Side-chain edits at a nanobody interface with an SseB N-terminal domain protein

The site on this target, an SseB protein N-terminal domain-containing protein from Actinomycetes, poses a mixed chemical problem. Nonpolar alanine, leucine, valine and proline lie near charged side chains and exposed backbone, so a binder must cover hydrophobic surface without leaving buried polar groups unpaired. All structures and binding outcomes here are computational estimates, and none has been measured.

Target sequence: MRQQARANPGQWIYSIDPDIGDPNGQVPGWAIRGGYPTTPDGQIDTRGYRANPNYRPGPRTLGLPRPTNRVERALELAATGYGPKENLLRALADAELCMLTVPGQPGHVLVADEAGRSMLVGYTSPTRVPAGTSYLQVPVRTLLPGLGGALLRLNPGTPPTVTLPGDDLVRLLGQ

Starting nanobody: QVQLQESGGGLVQPGGSLRLSCAASGTTVSDNYMGWYRQAPGKERELVASISVVDFINYAESVEGRFTISRDNVKNTLYLQMNSLKPEDTAMYYCRDFDKNSWGQGTQVTVSS

Folding the sequences together gives this model.
Amino acid sequence: MRQQARANPGQWIYSIDPDIGDPNGQVPGWAIRGGYPTTPDGQIDTRGYRANPNYRPGPRTLGLPRPTNRVERALELAATGYGPKENLLRALADAELCMLTVPGQPGHVLVADEAGRSMLVGYTSPTRVPAGTSYLQVPVRTLLPGLGGALLRLNPGTPPTVTLPGDDLVRLLGQ
Amino acid sequence: QVQLQESGGGLVQPGGSLRLSCAASGTTVSDNYMGWYRQAPGKERELVASISVVDFINYAESVEGRFTISRDNVKNTLYLQMNSLKPEDTAMYYCRDFDKNSWGQGTQVTVSS
Repeated sequence: MRQQARANPGQWIYSIDPDIGDPNGQVPGWAIRGGYPTTPDGQIDTRGYRANPNYRPGPRTLGLPRPTNRVERALELAATGYGPKENLLRALADAELCMLTVPGQPGHVLVADEAGRSMLVGYTSPTRVPAGTSYLQVPVRTLLPGLGGALLRLNPGTPPTVTLPGDDLVRLLGQ
Repeated sequence: QVQLQESGGGLVQPGGSLRLSCAASGTTVSDNYMGWYRQAPGKERELVASISVVDFINYAESVEGRFTISRDNVKNTLYLQMNSLKPEDTAMYYCRDFDKNSWGQGTQVTVSS
């Protein structure tokens, strides 16, 4: 910030959310945390800080668990509005999910019924699965027959928990 | 043309409840990152609650546990259920579509003993 203040006397120096990859490039207004004015001699006026009321915190600012794979990165970006939902759908299409199993029974899919709705629950990595819970890693593409008209909930119990209409994946992969 | 129309504000006693609605046209509420903001007199506008396109929800610390954001895809409407209201919740409440950078006109909430 100090070098930028010296180069831009009488202007504002912005604090950018760390989830913006290039803070010196094009930065969306909602990723700006706030700003400091500069003095005429190019110093930062820290008493003049103005928070950006339109700021939307990204995953690191929210303290979300660090992603361990491509799906988890796309998921946290979609969850916070720092990336499009379409990137999450594409990442899921080529991935496996940890799907809960019933001990002693063949199979790997546990359908949770929330408020009378059909729902498949999956986890984006083994680290997200609740301790002591049986699961199998299942390619998402094999889940498509069960996703039409259903919801897919990812990572209940560990933020960010997200829910998608299963039809979004059916539409993407049916092309 | 995106249009967001808030309703459901009013006068309520402390401890009371209100449900705000934001009817949308020209956009699909379920496809966008949506939120509720508020602005009290003499204060800066602040985020109250947000819901992402994948139903990840975030609340301001001051309202967590008391307010609930939700949406109805059939009605294309965003909601804010406000329970256990306090005088400090008094403000103009605005619906926002972050992806369209669009705001509603606001609805006044007044919490007064």

Numbering is sequential along each chain rather than by an antibody scheme. Numbered "positions" belong to the binder, and residues written as a letter and number, such as A79, belong to the target.

In the starting model, CDR2 lies against the helix bearing A78 and A79 and the segment from P160 to L164. CDR3 meets the loop bearing N54 and R56, and CDR1 bridges R56 and T80. Each mutant is made from and compared with the working design, the best so far.

The first mutant changes S to Y at position 52 and F to Y at position 98. The serine touches A79 and hydrogen-bonds to its backbone, while the phenylalanine rests against R56. Following these edits, predicted binding is greatly reduced, and both are dropped. No reliable binding arrangement emerges. Tyrosine may be too large for the serine's place, although neither edit is isolated.

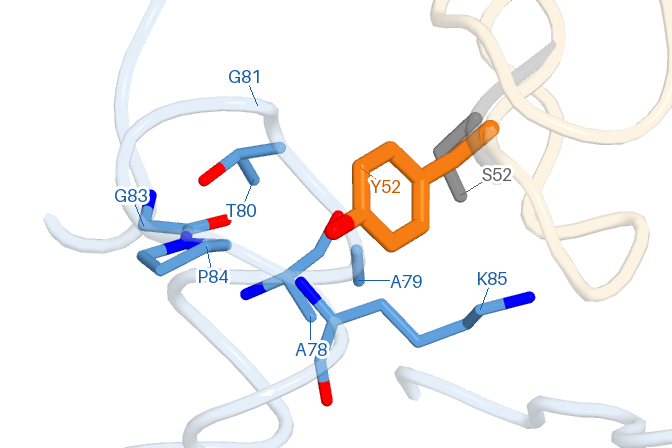
S to Y at position 52 is overlaid on the earlier pose near A79 and T80, with the old side chain gray, the new one orange and target residues blue. Here and below, any dashes link polar atoms that lie close in one sampled model; the text follows the consensus of the predictions, so the two can differ.

The next mutant changes Y to R at position 33, which contacts R56, T80 and G81, and F to W at position 98, beside R56. The predicted result is, in short, much worse. The model cannot place the binder with confidence, possibly because the new arginine brings a like charge close to R56.

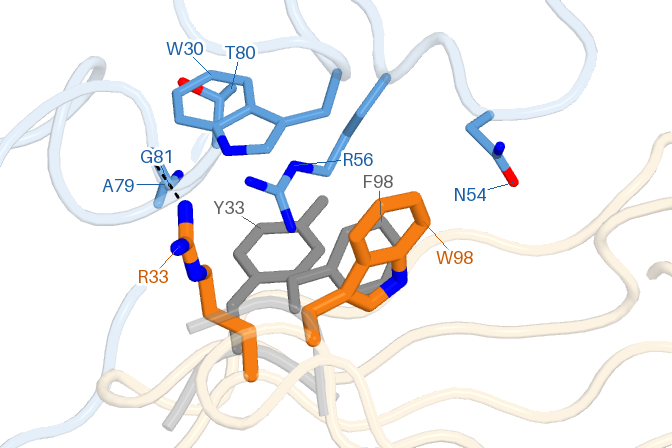
Y to R at position 33 and F to W at position 98 are shown with N54, R56 and T80.

Another mutant pairs S to M at position 52, the partner of A79, with V to Q at position 54. The valine nestles among A78, A79, K85, V162 and L164, and its backbone hydrogen-bonds to that of T163. Once these edits are introduced, the modelled interaction weakens sharply. The geometry is uncertain, but losing the hydroxyl or putting an amide in a largely nonpolar pocket could each be costly.

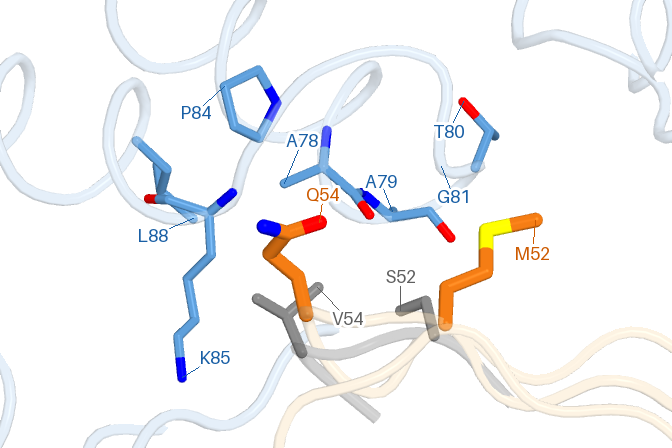
V to Q at position 54 and S to M at position 52 are overlaid on the earlier pose near A78, A79 and K85.

Next come F to W at position 56, which touches A79 and P160, and R to T at position 96, which contacts and hydrogen-bonds to N54. In predicted binding, this mutant is superior and becomes the working design. Tryptophan keeps the old contacts and adds L62, L64, T80 and T161, whereas threonine makes no consistent contact. Elsewhere, the arginine at position 45 now hydrogen-bonds to N54, and the aspartate at position 99 forms a salt bridge with R56. Broader hydrophobic coverage plausibly helps, but the two edits cannot be credited separately.

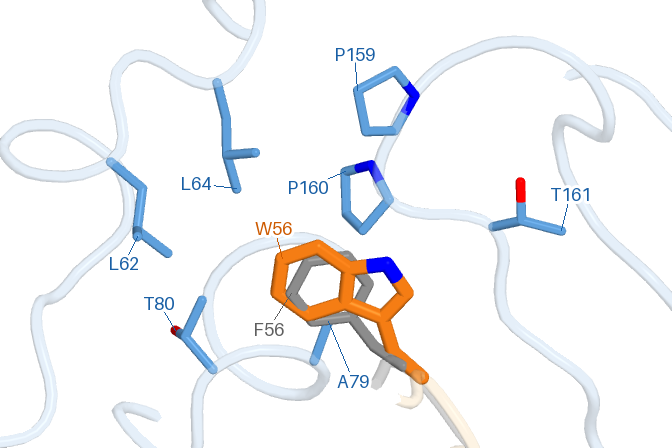
F to W at position 56 is shown with L62, L64, A79 and P160.

The following mutant changes V to D at position 54, in the pocket by V162 and L164, and D to Y at position 55, which only grazes T161 and T163. The pair is predicted to reduce affinity greatly and is discarded. No dependable contacts can be read, though burying a carboxylate among nonpolar groups would be expected to carry a heavy desolvation cost.

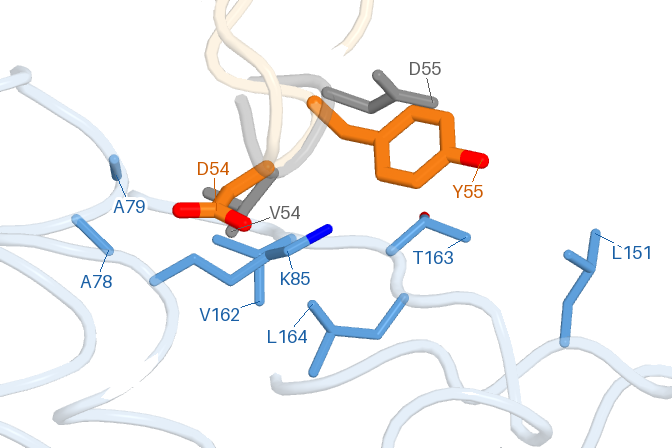
V to D at position 54 and D to Y at position 55 are overlaid on the earlier pose near V162, T163 and L164.

Y to F at position 33 and S to G at position 52 remove hydroxyls from side chains that meet T80 and A79, respectively. This mutant falls far short of the working design in the prediction, and its placement is unresolved. Glycine cannot make the serine's side-chain hydrogen bond and may also loosen CDR2.

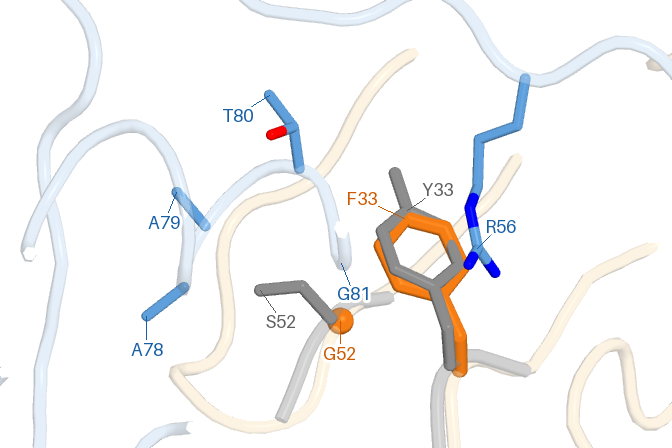
Y to F at position 33 and S to G at position 52 are shown with R56, A79 and T80.

The same two contact points then receive Y to R at position 33 and S to N at position 52. Following these edits, computed binding drops steeply, with no convincing complex. Repulsion from R56 is again possible, and asparagine, although able to hydrogen-bond, may not fit as serine does.

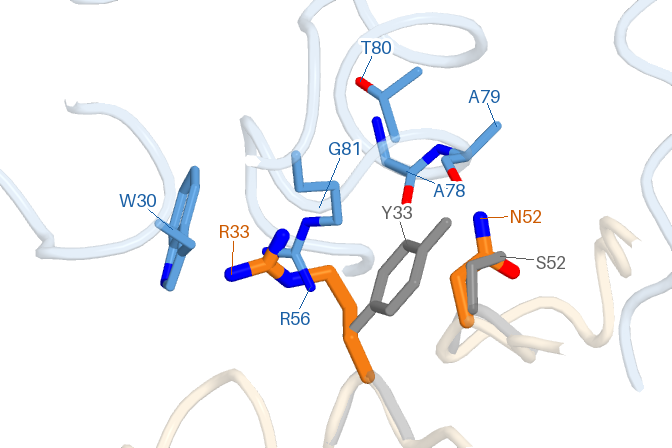
Y to R at position 33 and S to N at position 52 are overlaid on the earlier pose near R56, A79 and G81.

A further mutant combines S to A at position 52, against A79, with F to I at position 98, against R56. Put briefly, the prediction is far worse. Without a trustworthy structure, the missing hydroxyl and the loss of a flat ring beside the arginine both remain candidate causes.

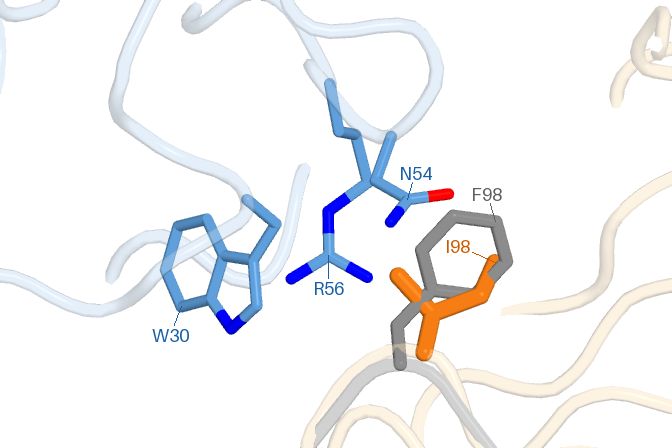
F to I at position 98 is overlaid on the earlier pose near W30, N54 and R56.

The next edits are W to V at position 56, which spans the patch around L62 and P160, and D to F at position 99, the salt-bridge partner of R56. Once they are introduced, the predicted interaction weakens greatly, and the binder has no well-defined orientation. Valine presumably covers less of the patch, and phenylalanine cannot supply the ion pair.

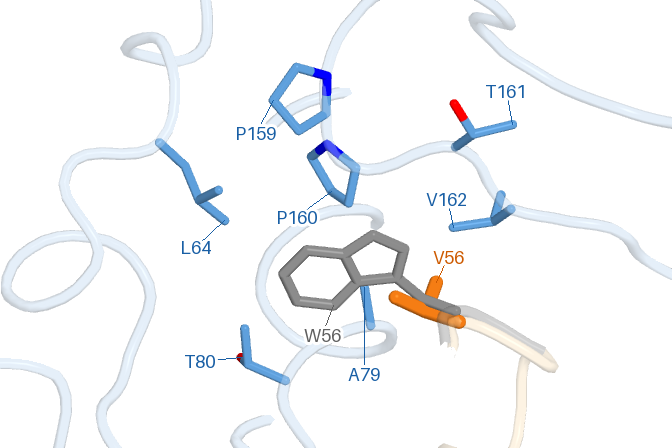
W to V at position 56 is overlaid on the earlier pose near L64, A79 and P160.

Another mutant changes D to E at position 55, at the fringe of T161 and T163, and F to W at position 98, against R56. It is expected to bind better than the working design, and both edits are carried forward. Glutamate remains peripheral, while tryptophan keeps the R56 contact and adds a hydrogen bond to the N54 backbone. That bond is a likely, though unisolated, source of the gain. The result also suggests that arginine at position 33 was the liability when it accompanied this tryptophan earlier.

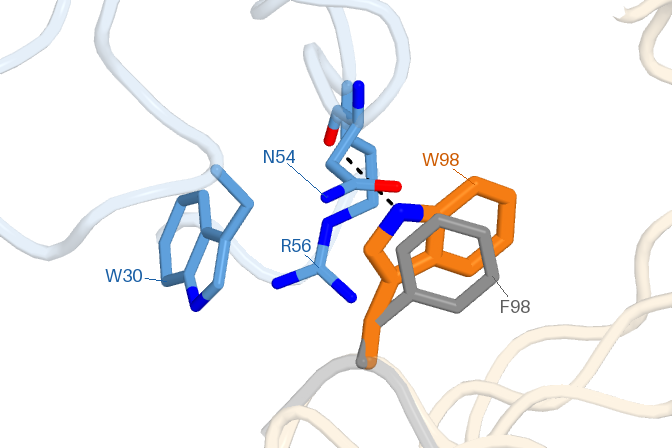
F to W at position 98 is shown with W30, N54 and R56.

Y to F at position 33, where tyrosine meets R56, T80 and G81, is now made alone. The edit is roughly neutral for predicted affinity, and tyrosine stays. Phenylalanine retains R56 and T80, but the G81 contact and the bond from position 45 to N54 disappear. The hydroxyl thus seems dispensable, which points to glycine at position 52 as the problem in the earlier pairing.

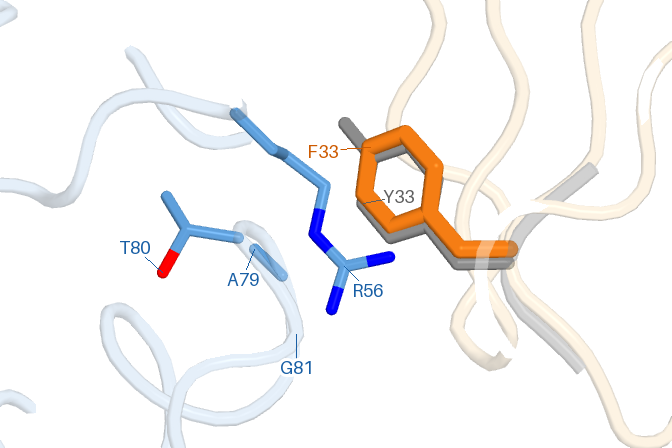
Y to F at position 33 is shown with R56, T80 and G81.

Y to W at position 33 and S to F at position 52 enlarge both side chains facing the stretch from A79 to G81. This mutant underperforms the working design by a wide computed margin. No credible arrangement is found, perhaps because the larger rings crowd the end of the helix.

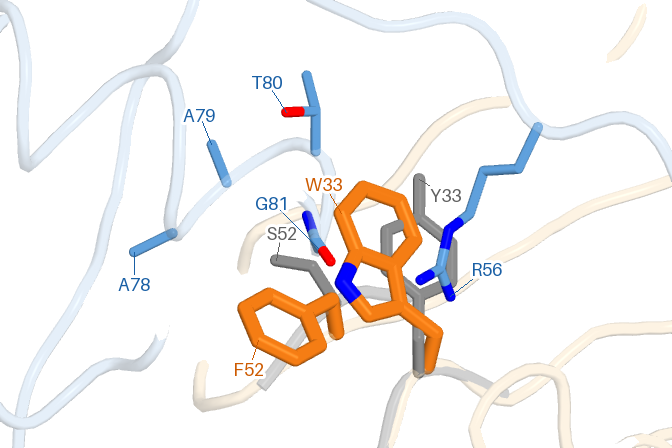
Y to W at position 33 and S to F at position 52 are overlaid on the earlier pose near R56, A79 and T80.

The next mutant changes only T to H at position 96, where threonine has no stable target partner. Following this edit, predicted binding is enhanced, and histidine joins the working design. It hydrogen-bonds to N54, while position 45 ceases to. The tryptophan at position 98 exchanges its bond to the N54 backbone for one made through its own backbone, and both it and the asparagine at position 101 now lie against N54. Histidine appears to provide the reach that threonine lacks, helping CDR3 gather around this residue.

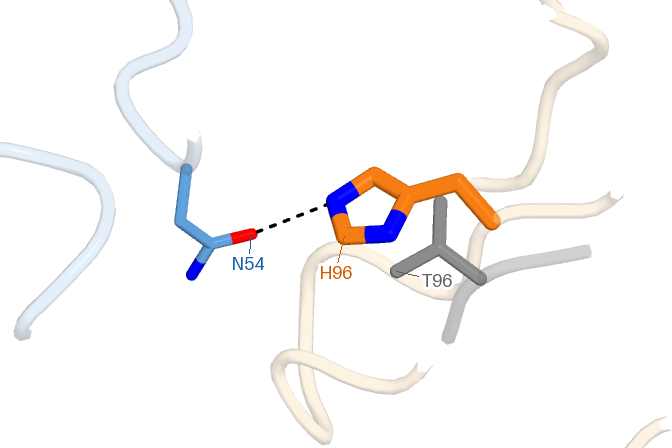
T to H at position 96 is shown with N54.

W to D at position 98, which contacts N54 and R56, is then paired with N to V at position 101, which touches N54. The predicted verdict is much worse. Aspartate forms a salt bridge with R56, and the valine at position 53 meets K85. However, positions 96, 98 and 101 all lose N54, and position 99 loses its own salt bridge. The new ion pair apparently just replaces an existing one while the N54 network comes apart.

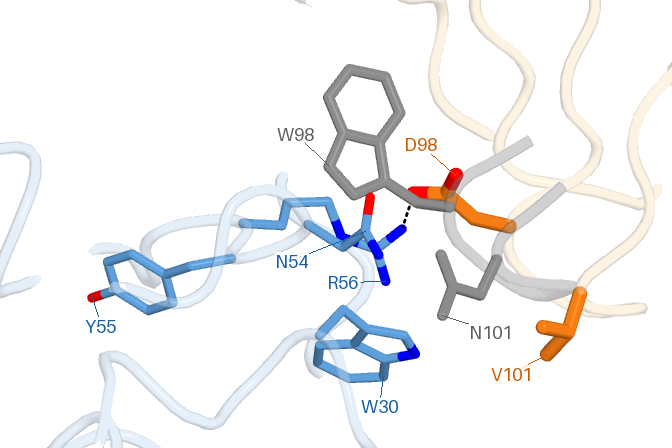
W to D at position 98 and N to V at position 101 are shown with N54, Y55 and R56.

Another mutant changes V to G at position 54, in the pocket by L164, and W to F at position 56, on the patch by L62. With these edits in place, the modelled interaction weakens severely, and no reliable contacts can be assigned. Glycine probably leaves the pocket empty, and the smaller ring may add to the loss.

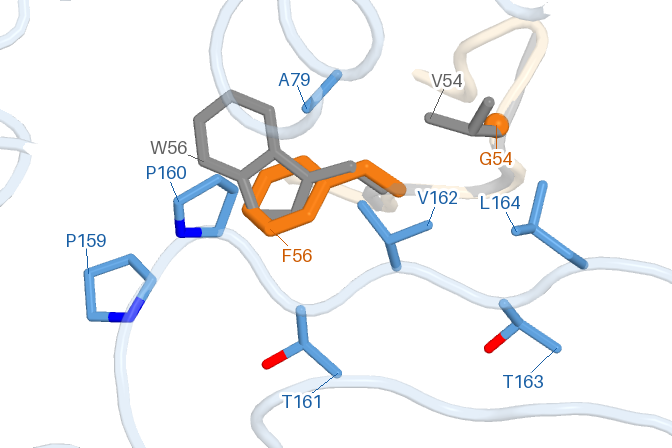
W to F at position 56 and V to G at position 54 are overlaid on the earlier pose near A79, P160 and L164.

Next, V to I at position 54, in the same pocket, accompanies W to L at position 98, against N54 and R56. In predicted binding, this mutant is far inferior to the working design. Isoleucine preserves the valine's contacts and adds L88, and position 33 picks up G81. Leucine touches W30 and R56, but positions 96, 98 and 101 again release N54, and position 56 loses T161. This pattern implicates leucine more than isoleucine, though neither is tested alone.

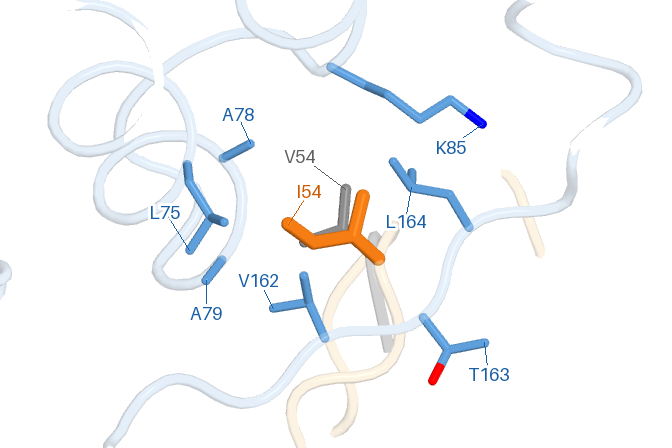
V to I at position 54 is shown with A78, K85, V162 and L164.

W to F at position 56 and W to F at position 98 shrink the rings on the L62 patch and the N54 loop, respectively. Predicted affinity is about unchanged, so both tryptophans stay. Position 56 keeps only L62, A79 and P160, whereas position 98 retains its N54 and R56 contacts and adds Y55. The tyrosine at position 37 hydrogen-bonds to the P53 backbone, and the glutamate at position 55 meets T163 and forms a salt bridge with R117, although position 52 sits less snugly against A79. The gains may offset the losses.

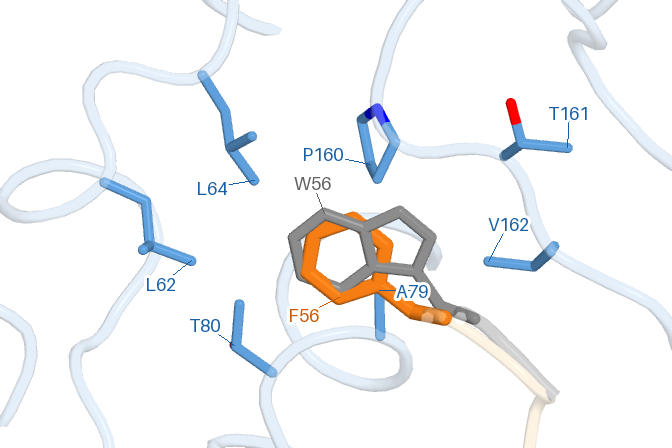
W to F at position 56 is shown with L62, L64, A79 and P160.

The best design overall carries D to E at position 55, F to W at position 56, R to H at position 96 (by way of T) and F to W at position 98. It is predicted to bind far better than the start, with a confidently modelled interface.

Final sequence: QVQLQESGGGLVQPGGSLRLSCAASGTTVSDNYMGWYRQAPGKERELVASISVVEWINYAESVEGRFTISRDNVKNTLYLQMNSLKPEDTAMYYCHDWDKNSWGQGTQVTVSS

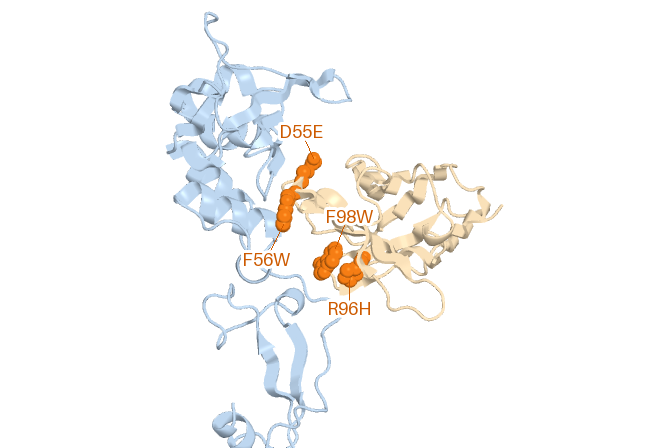
The final complex is shown with the target pale blue, the binder pale orange and side chains that differ from the start as orange spheres.

The predictions favor a close-fitting CDR2, with serine at position 52 to bond to the A79 backbone, a branched nonpolar residue such as valine at position 54, and an aromatic ring at position 56, where tryptophan covers the most surface. Position 33 accepts tyrosine or phenylalanine against R56 and T80. In CDR3, they favor histidine at position 96, an aromatic ring at position 98 and asparagine at position 101 around N54, with aspartate at position 99 paired to R56. Judging from paired edits, they disfavor replacing the serine at position 52, putting arginine at position 33, making position 54 polar or empty, and giving up the ring at position 56 or 98.